Side-chain substitutions in an antibody Fv modelled against a Marinococcus HPr protein

The target was an HPr family phosphocarrier protein from Marinococcus.

Target sequence: MREVIVNIDSKQTISELSNLLQPFKAEVYLRKASEGNVQEINLKSFLGLVSTRLENGERVYLLAEGEDKEKALDAVEEYLS

Starting Fv, with heavy chain (HC) and light chain (LC) each numbered sequentially: VH: EVQLVQSGAEVKKPGASVKVSCKASGYYFIFFNMYWVRQAPGQGLEWIGEIKAANGETNFNEKFKSRATLTVDTSTSTAYLELSSLRSEDTAVYYCARGKQMSYWGQGTLVTVSS VL: DIQMTQSPSSLSASVGDRVTITCKASQNVNKVLAWFQQKPGKAPKGLIRSASLLSSGVPSRFSGSGSGTDFTLTISSLQPEDFATYYCQQSNSTPWTFGQGTKVEIK

Computed backbone of the complex, before any changes:
């Protein structure tokens, strides 16, 4: 699990994460607090992504499963930081 | 494991150029920016510029923009810094670093400029 | 350009001491601030990212805090291997800029 403080510019979109992740076999999930609950989003899922809002300064957690999970986590962390 | 291995030390005369290489391994090269930083003897750190490995797009510290060239070769996962019109003030250790938070650094390349 | 000013420029401390280093930005850098450790003859090593997040493999005695313009690196119980120079760095606005460094020496 990797902890990230969101820092994305106005030209970055969360939906671009699905495209960034296509070369990886790993499944990557983002967890954040939402209204007293934990929301988990599959970053390869377009439906999950379009319903998700990330704001700069927000603390989120990244998880991954699969053989290339560490490389996939590296790429997502770079994108969101 | 992420590794950045830089080319060896160089001695140059004023007015010459130097090209420092930084070979990356252990990650997907095109997903990260490469950053270049230098440190003059006994002094702090100075950002030179960055290059996006995916497309070669660069952004420079204005101080170096007229003399610095950043390139990548994606087939060898290698980034290059070229600095032209060298002066004695350019004597420094030159580092490459991966990513916006500069979490991984090369070992440094000493460039000495003397007449 | 955003100037990063560290305080103090140097300090002497003993093993076991609590050490606090501050970094002030001339403009708001949000939380986009990192801390680095550098030993003589070595490349810098990342300690803290995003103002407060420990880099991989960094001991929990290191902590960072702050947002905006005022930031702090704390070493809760100084160890022999912690004698080094420490730099803050902002990457909120180009050019990326570093503090002038804080040298932590053995007393």
């Amino acid at each position: 699990m990797r902890e990230v403080i969101v820092n994305i510019d106005s030209k970055q979109t969360i939906s671009e994460l699905s495209n960034l992740l296509q070369p990886f076999k790993a499944e990557v999930y983002l967890r954040k607090a939402s209204e007293g609950n934990v929301q988990e989003i599959n970053l390869k899922s377009f439906l999950g992504l379009v319903s998700t809002r990330l704001e700069n300064g927000e603390r989120v957690y990244l998880l991954a499963e699969g053989e290339d999970k560490e490389k996939a986590l590296d790429a997502v962390e770079e994108y969101l930081s | 494991e992420v590794q950045l291995v830089q080319s060896g030390a160089e001695v140059k005369k004023p007015g010459a150029s130097v090209k420092v290489s930084c070979k990356a391994s252990g990650y997907y090269f095109i997903f990260f920016n490469m950053y270049w930083v230098r440190q003059a003897p006994g002094q702090g750190l100075e950002w030179i510029g960055e290059i996006k490995a995916a497309n070669g797009e660069t952004n420079f510290n204005e101080k170096f923009k007229s003399r610095a060239t950043l390139t990548v070769d994606t087939s060898t996962s290698t980034a290059y810094l070229e600095l032209s019109s060298l002066r004695s003030e350019d004597t420094a250790v030159y580092y490459c670093a991966r990513g916006k938070q500069m979490s991984y650094w090369g070992q440094g390349t000493l460039v000495t400029v003397s007449s | 350009d955003i100037q990063m000013t560290q305080s103090p420029s140097s300090l002497s401390a003993s093993v076991g001491d609590r050490v606090t280093i501050t970094c002030k930005a001339s403009q708001n850098v949000n939380k986009v601030l990192a801390w680095f450790q550098q030993k003589p003859g070595k490349a810098p090593k990342g300690l803290i990212r995003s103002a407060s997040l420990l880099s991989s493999g960094v001991p929990s005695r290191f902590s960072g805090s702050g947002s905006g313009t005022d930031f702090t690196l704390t070493i809760s119980s100084l160890q022999p291997e912690d004698f080094a120079t420490y730099y803050c760095q902002q990457s909120n606005s180009t050019p990326w800029t570093f503090g002038q460094g804080t040298k932590v020496e053995i007393k």

All structures and effects on binding were computed rather than measured, and they may be mistaken.

When F to Y at position 31 of the HC was introduced, predicted binding to the target went up sharply. In CDR-H1, the phenylalanine had rested against target P23 and F24. The tyrosine kept the contact with F24, packed against the helical target residues L20 and A75, and formed a hydrogen bond to the backbone of L20. Tyrosine differs from phenylalanine only by a hydroxyl, so the gain probably came from giving a well-suited ring a polar anchor within a nonpolar patch. This candidate became the parent sequence.

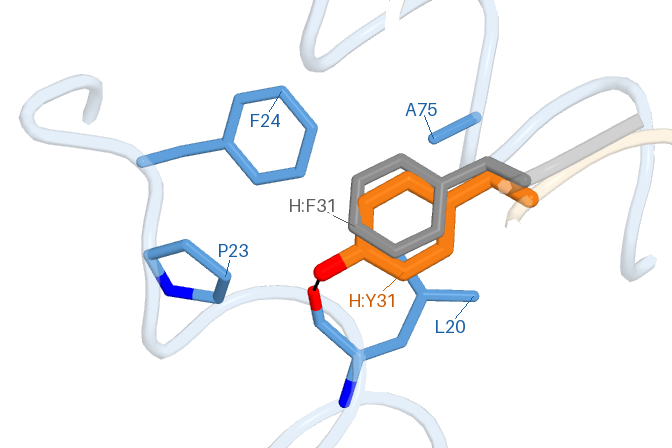
F to Y at HC position 31 beside target L20, P23, F24 and A75, with the old side chain in gray, the new one in orange and the target residues in blue. Each close-up shows one of several predicted models, with close polar atoms joined by dashes; some don't hold up in repeat predictions, and the text doesn't count them.

Between the parent sequence and a candidate with Y to W at position 31 and R to T at position 98, both in the HC, the better predicted binder was the parent, by far. The candidate had no reliable docking position, so its contacts could not be read. Tryptophan lacks the hydroxyl that had presumably bonded to target L20. R98, in CDR-H3, only grazed target D74 in the parent but had formed a salt bridge with it in the starting design, which threonine cannot do. Either substitution could have been responsible.

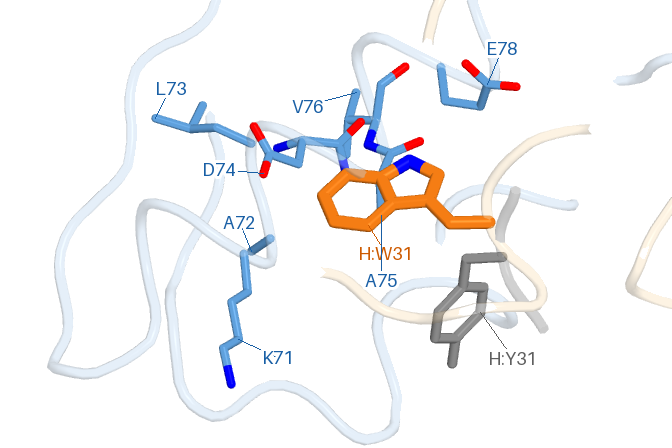
Y to W at HC position 31, with the candidate laid onto the parent's pose and target K71 through V76 and E78 drawn.

Combining Y to W at position 31 of the HC with S to V at position 52 of the LC decreased the predicted affinity. The tryptophan still touched target L20, but the hydrogen bond and the packing against F24 and A75 were gone. In CDR-L2, the serine had brushed target R59, and the valine made similarly faint contact with I5 and R59. The contacts pointed to a poor fit for the larger ring, although its effect was not isolated.

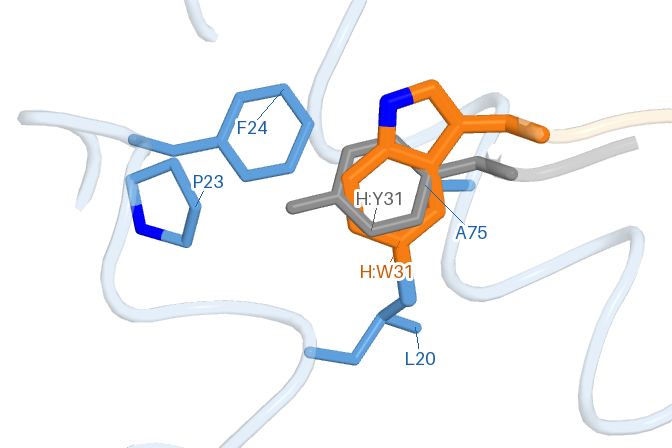
Y to W at HC position 31, shown with target L20, P23, F24 and A75.

For Y to F at position 31 of the HC together with S to P at position 55 of the LC, the prediction was that binding went down steeply. No dependable complex emerged. The HC substitution undid the earlier gain by removing the hydroxyl that had presumably anchored the ring to target L20. LC S55, in CDR-L2, had no lasting contact with the target, so any further harm from proline may have come through the shape of the loop.

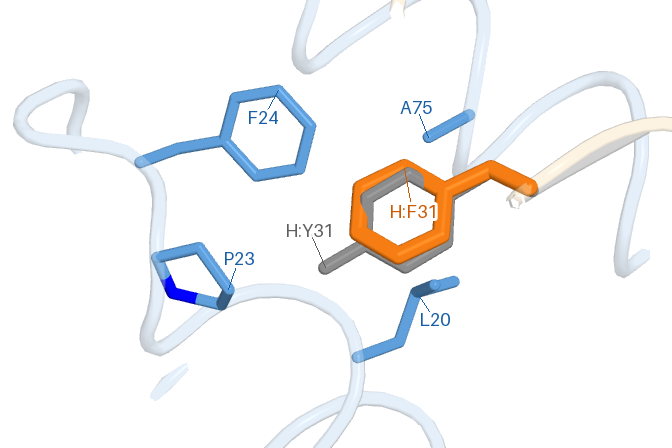
Y to F at HC position 31, shown with target L20, P23, F24 and A75.

The next candidate carried Y to L at position 31 of the HC alone, and its predicted affinity worsened. Leucine packed against target L20 and F24 but offered no hydrogen bond and did not reach A75. Nearby, HC Y28 lost its contact with target K71. Hydrophobicity alone therefore seemed insufficient at this position, where the reach and polar tip of tyrosine appeared to matter.

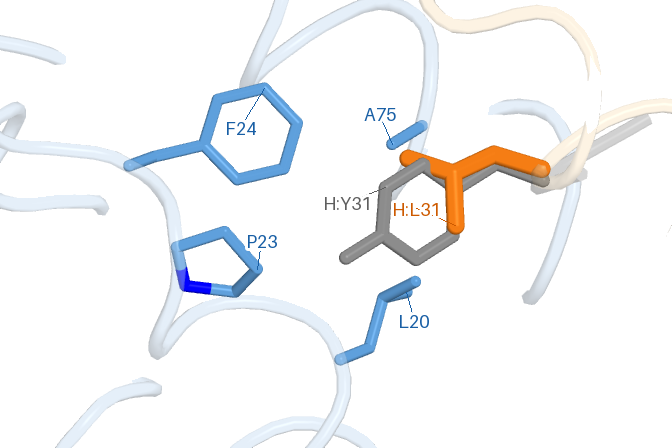
Y to L at HC position 31, shown with target L20, P23, F24 and A75.

Y to K at position 28 and N to L at position 33, both in CDR-H1 of the HC, seemed to diminish the modelled affinity greatly. The candidate could not be placed on the target with confidence. Y28 had lain against target F24 and K71, and a lysine would trade that aromatic surface for a positive charge near another lysine. N33 had been in marginal contact with target E78, whose carboxylate would be a poor neighbor for leucine. Both explanations were plausible, and the candidate did not distinguish them.

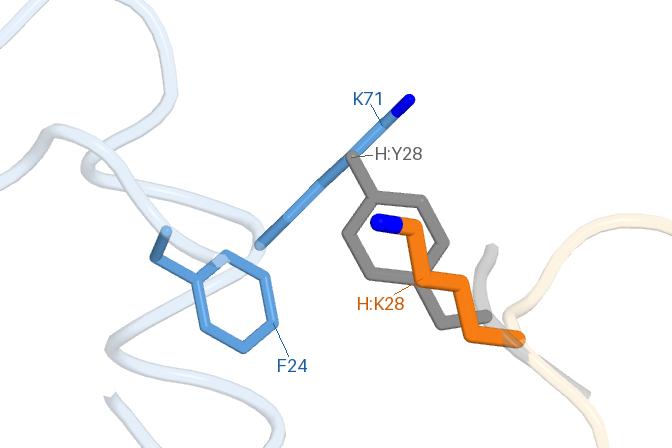
Y to K at HC position 28, shown with target F24 and K71.

When K to F at position 31 and V to L at position 32 were made in the LC, predicted binding went up. In CDR-L1, the lysine had sat close to the like charge of target R59. Phenylalanine removed that charge and packed against target I5, N7 and G57, while leucine maintained the valine's contact with N7. Elsewhere, the backbone of HC N33 gained a hydrogen bond to target E78, and HC Y28 lost touch with K71. Relief of repulsion and broader packing offered a likely explanation, though the credit belonged to the pair. Both substitutions were carried into the parent sequence.

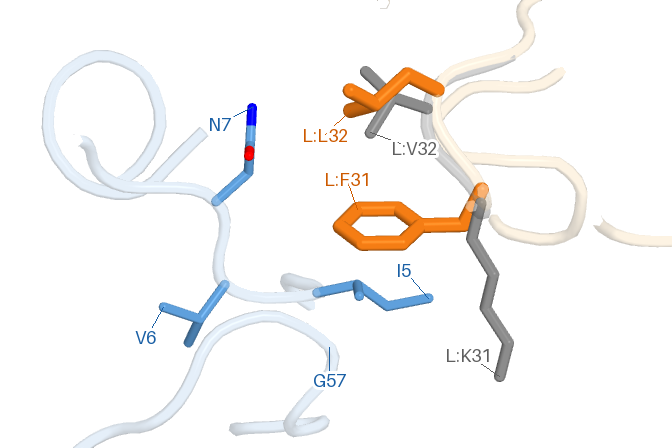
K to F at LC position 31 and V to L at LC position 32, shown with target I5, V6, N7 and G57.

Of the parent sequence and a candidate with G to K at position 99 of the HC and F to Y at position 31 of the LC, the parent was predicted to bind much better. The candidate's placement was uncertain. G99, in CDR-H3, lay just within reach of target E78. Lysine might have complemented that charge, but a glycine site may leave no room for a long side chain. The added LC hydroxyl might also have disturbed the ring's fit against target I5, N7 and G57.

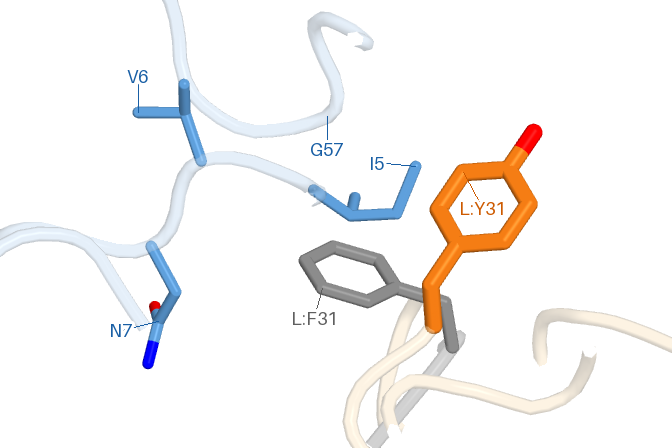
F to Y at LC position 31, shown with target I5, V6, N7 and G57.

Within CDR-L2 of the LC, S to M at position 50 with L to T at position 53 greatly decreased the predicted affinity. No trustworthy binding arrangement was found. In the parent, S50 packed against target I5, and L53 lay along the strand formed by E3, V4 and I5. Methionine may have crowded a snug site, while the shorter, more polar threonine may have covered the strand less well.

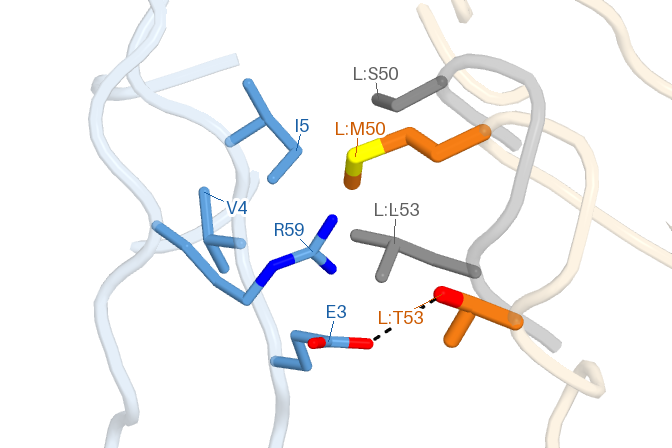
L to T at LC position 53 and S to M at LC position 50, shown with target E3, V4, I5 and R59.

For A to P at position 53 of the HC with S to G at position 93 of the LC, the computed verdict was that binding went up. Neither position, in CDR-H2 and CDR-L3 respectively, made persistent contact with the target before or after. HC F32 did gain packing against target A75. Proline restricts a backbone and glycine frees it, so the loops may have settled differently, but the direct contacts did not explain the result. This candidate became the parent sequence.

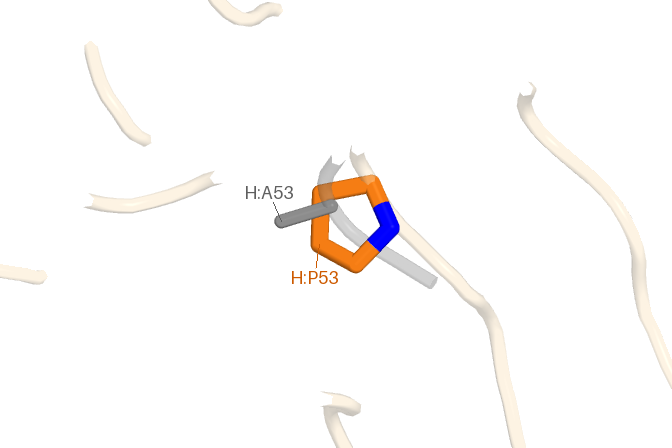
A to P at HC position 53, with no target residue near enough to be drawn.

The following candidate carried G to N at position 99 of the HC and L to V at position 53 of the LC, and its predicted affinity worsened greatly. It lacked a well-defined position on the target. Asparagine added bulk where glycine had skirted target E78. Valine preserved the nonpolar character of LC position 53 but shortened the side chain that had spanned target E3, V4 and I5. Either change could have spoiled the fit.

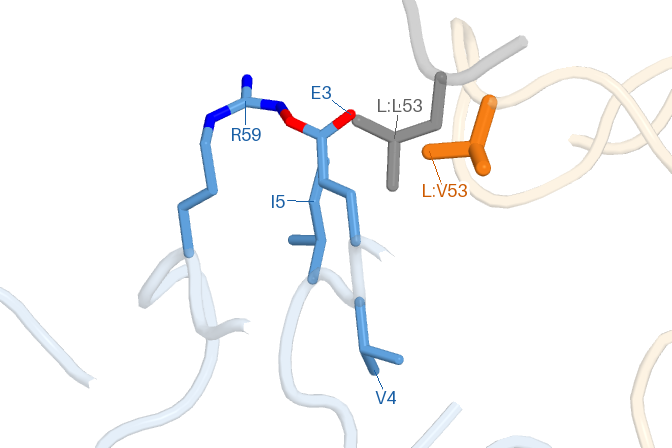
L to V at LC position 53, shown with target E3, V4, I5 and R59.

G to P at position 99 and Y to L at position 104, both in CDR-H3 of the HC, appeared to diminish the computed affinity severely. The modelling gave no convincing complex. The original residues had only fleeting contact with target E78 and D74, respectively, so lost contacts explained little. Proline may instead have distorted the loop beside HC K100, which hydrogen-bonded to the target, or leucine may have supported that loop less well than tyrosine.

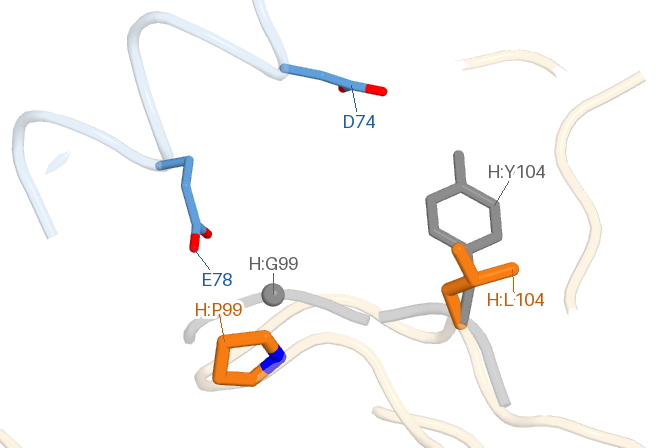
G to P at HC position 99 and Y to L at HC position 104, with the candidate laid onto the parent's pose and target D74 and E78 drawn.

When Y to V at position 31 of the HC was paired with L to A at position 32 of the LC, predicted binding went down markedly. Valine still packed against target L20, F24 and A75, but it lost the hydrogen bond to L20 and the contact that tyrosine made with P23 in this parent. Alanine scarcely reached target N7, against which leucine had packed. LC F31 also lost N7, and the backbone of HC N33 lost its bond to target E78. Shrinking both side chains appeared to loosen the interface on both chains.

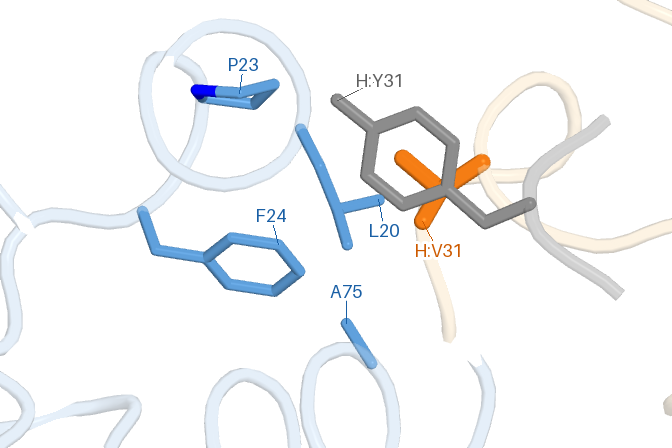
Y to V at HC position 31, shown with target L20, P23, F24 and A75.

Between the parent sequence and a candidate with I to T at position 30 and Q to H at position 101, both in the HC, the better predicted binder was the candidate. Position 30, in CDR-H1, had no regular target contact with either residue. In CDR-H3, glutamine had hydrogen-bonded to target S81. Histidine kept that bond, added one to E77, and packed against both residues. LC R49 also gained packing against target E77, while HC Y31 lost P23. The imidazole, which combines polar atoms with a flat surface, was the likelier contributor, though it was not tested alone. Both substitutions entered the parent sequence.

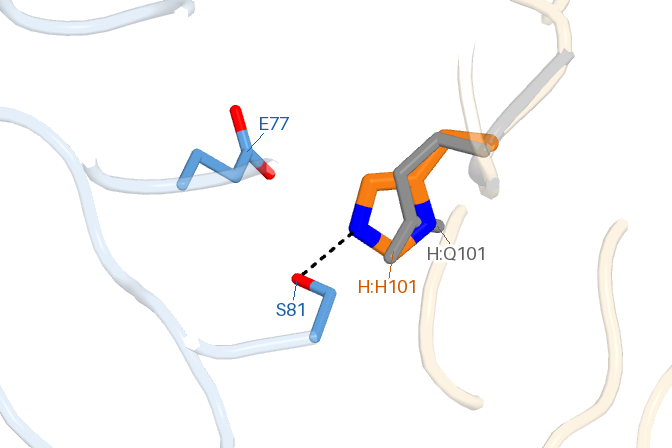
Q to H at HC position 101, shown with target E77 and S81.

Introducing Y to E at position 31 of the HC and L to K at position 53 of the LC greatly decreased the predicted affinity. No credible bound arrangement resulted. Glutamate would bring a charge into the nonpolar patch of target L20, F24 and A75, and could not ordinarily donate a hydrogen bond to the backbone. Lysine might have paired with target E3, but it would replace the leucine packing against V4 and I5 and bring a like charge toward R59.

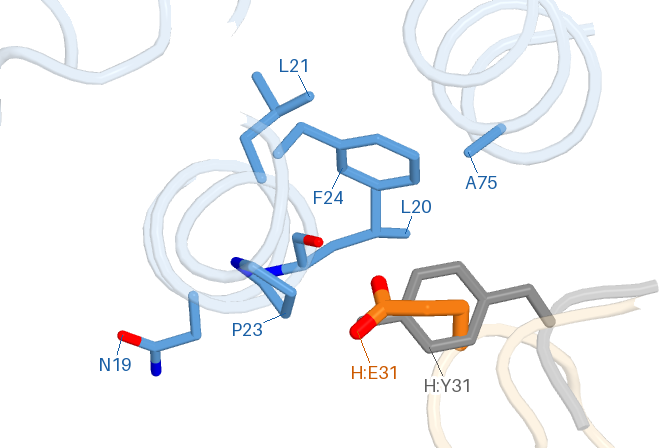
Y to E at HC position 31, shown with target N19, L20, L21, P23, F24 and A75.

The best design overall was predicted to bind far better than the starting Fv, and its interface was modelled with confidence. It carried T30, Y31, P53 and H101 in the HC, and F31, L32 and G93 in the LC.

Final sequence: VH: EVQLVQSGAEVKKPGASVKVSCKASGYYFTYFNMYWVRQAPGQGLEWIGEIKPANGETNFNEKFKSRATLTVDTSTSTAYLELSSLRSEDTAVYYCARGKHMSYWGQGTLVTVSS VL: DIQMTQSPSSLSASVGDRVTITCKASQNVNFLLAWFQQKPGKAPKGLIRSASLLSSGVPSRFSGSGSGTDFTLTISSLQPEDFATYYCQQSNGTPWTFGQGTKVEIK

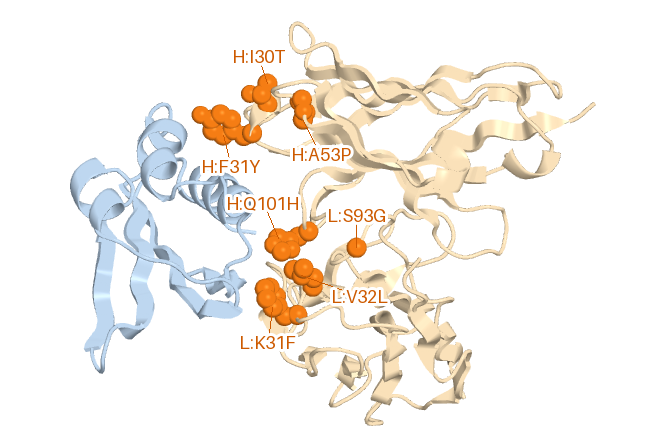
The whole final complex, with the target in pale blue, the binder in pale orange and the side chains that differ from the start as orange spheres.

The predictions favored a binder that covered the target's nonpolar patch with CDR-H1 aromatics. The clearest preference was for tyrosine at HC position 31, packing against target L20, F24 and A75 and bonding to the L20 backbone, with HC Y28 and F32 alongside. The acidic helix and terminus of the target were met by positive or hydrogen-bonding side chains: HC R98 at D74, HC K100 at E78 and S81, HC H101 at E77 and S81, and the framework residue LC R49 at E77. Along the target's E3 to N7 stretch, the favored LC residues were the nonpolar F31, L32 and L53 and the small S50.

The predictions argued against replacing HC Y31, and suggested avoiding positive charge near target R59 or K71. Every candidate that replaced HC G99 or LC L53 also fared far worse, so retaining them was the favored course, although those substitutions were only ever tested in pairs.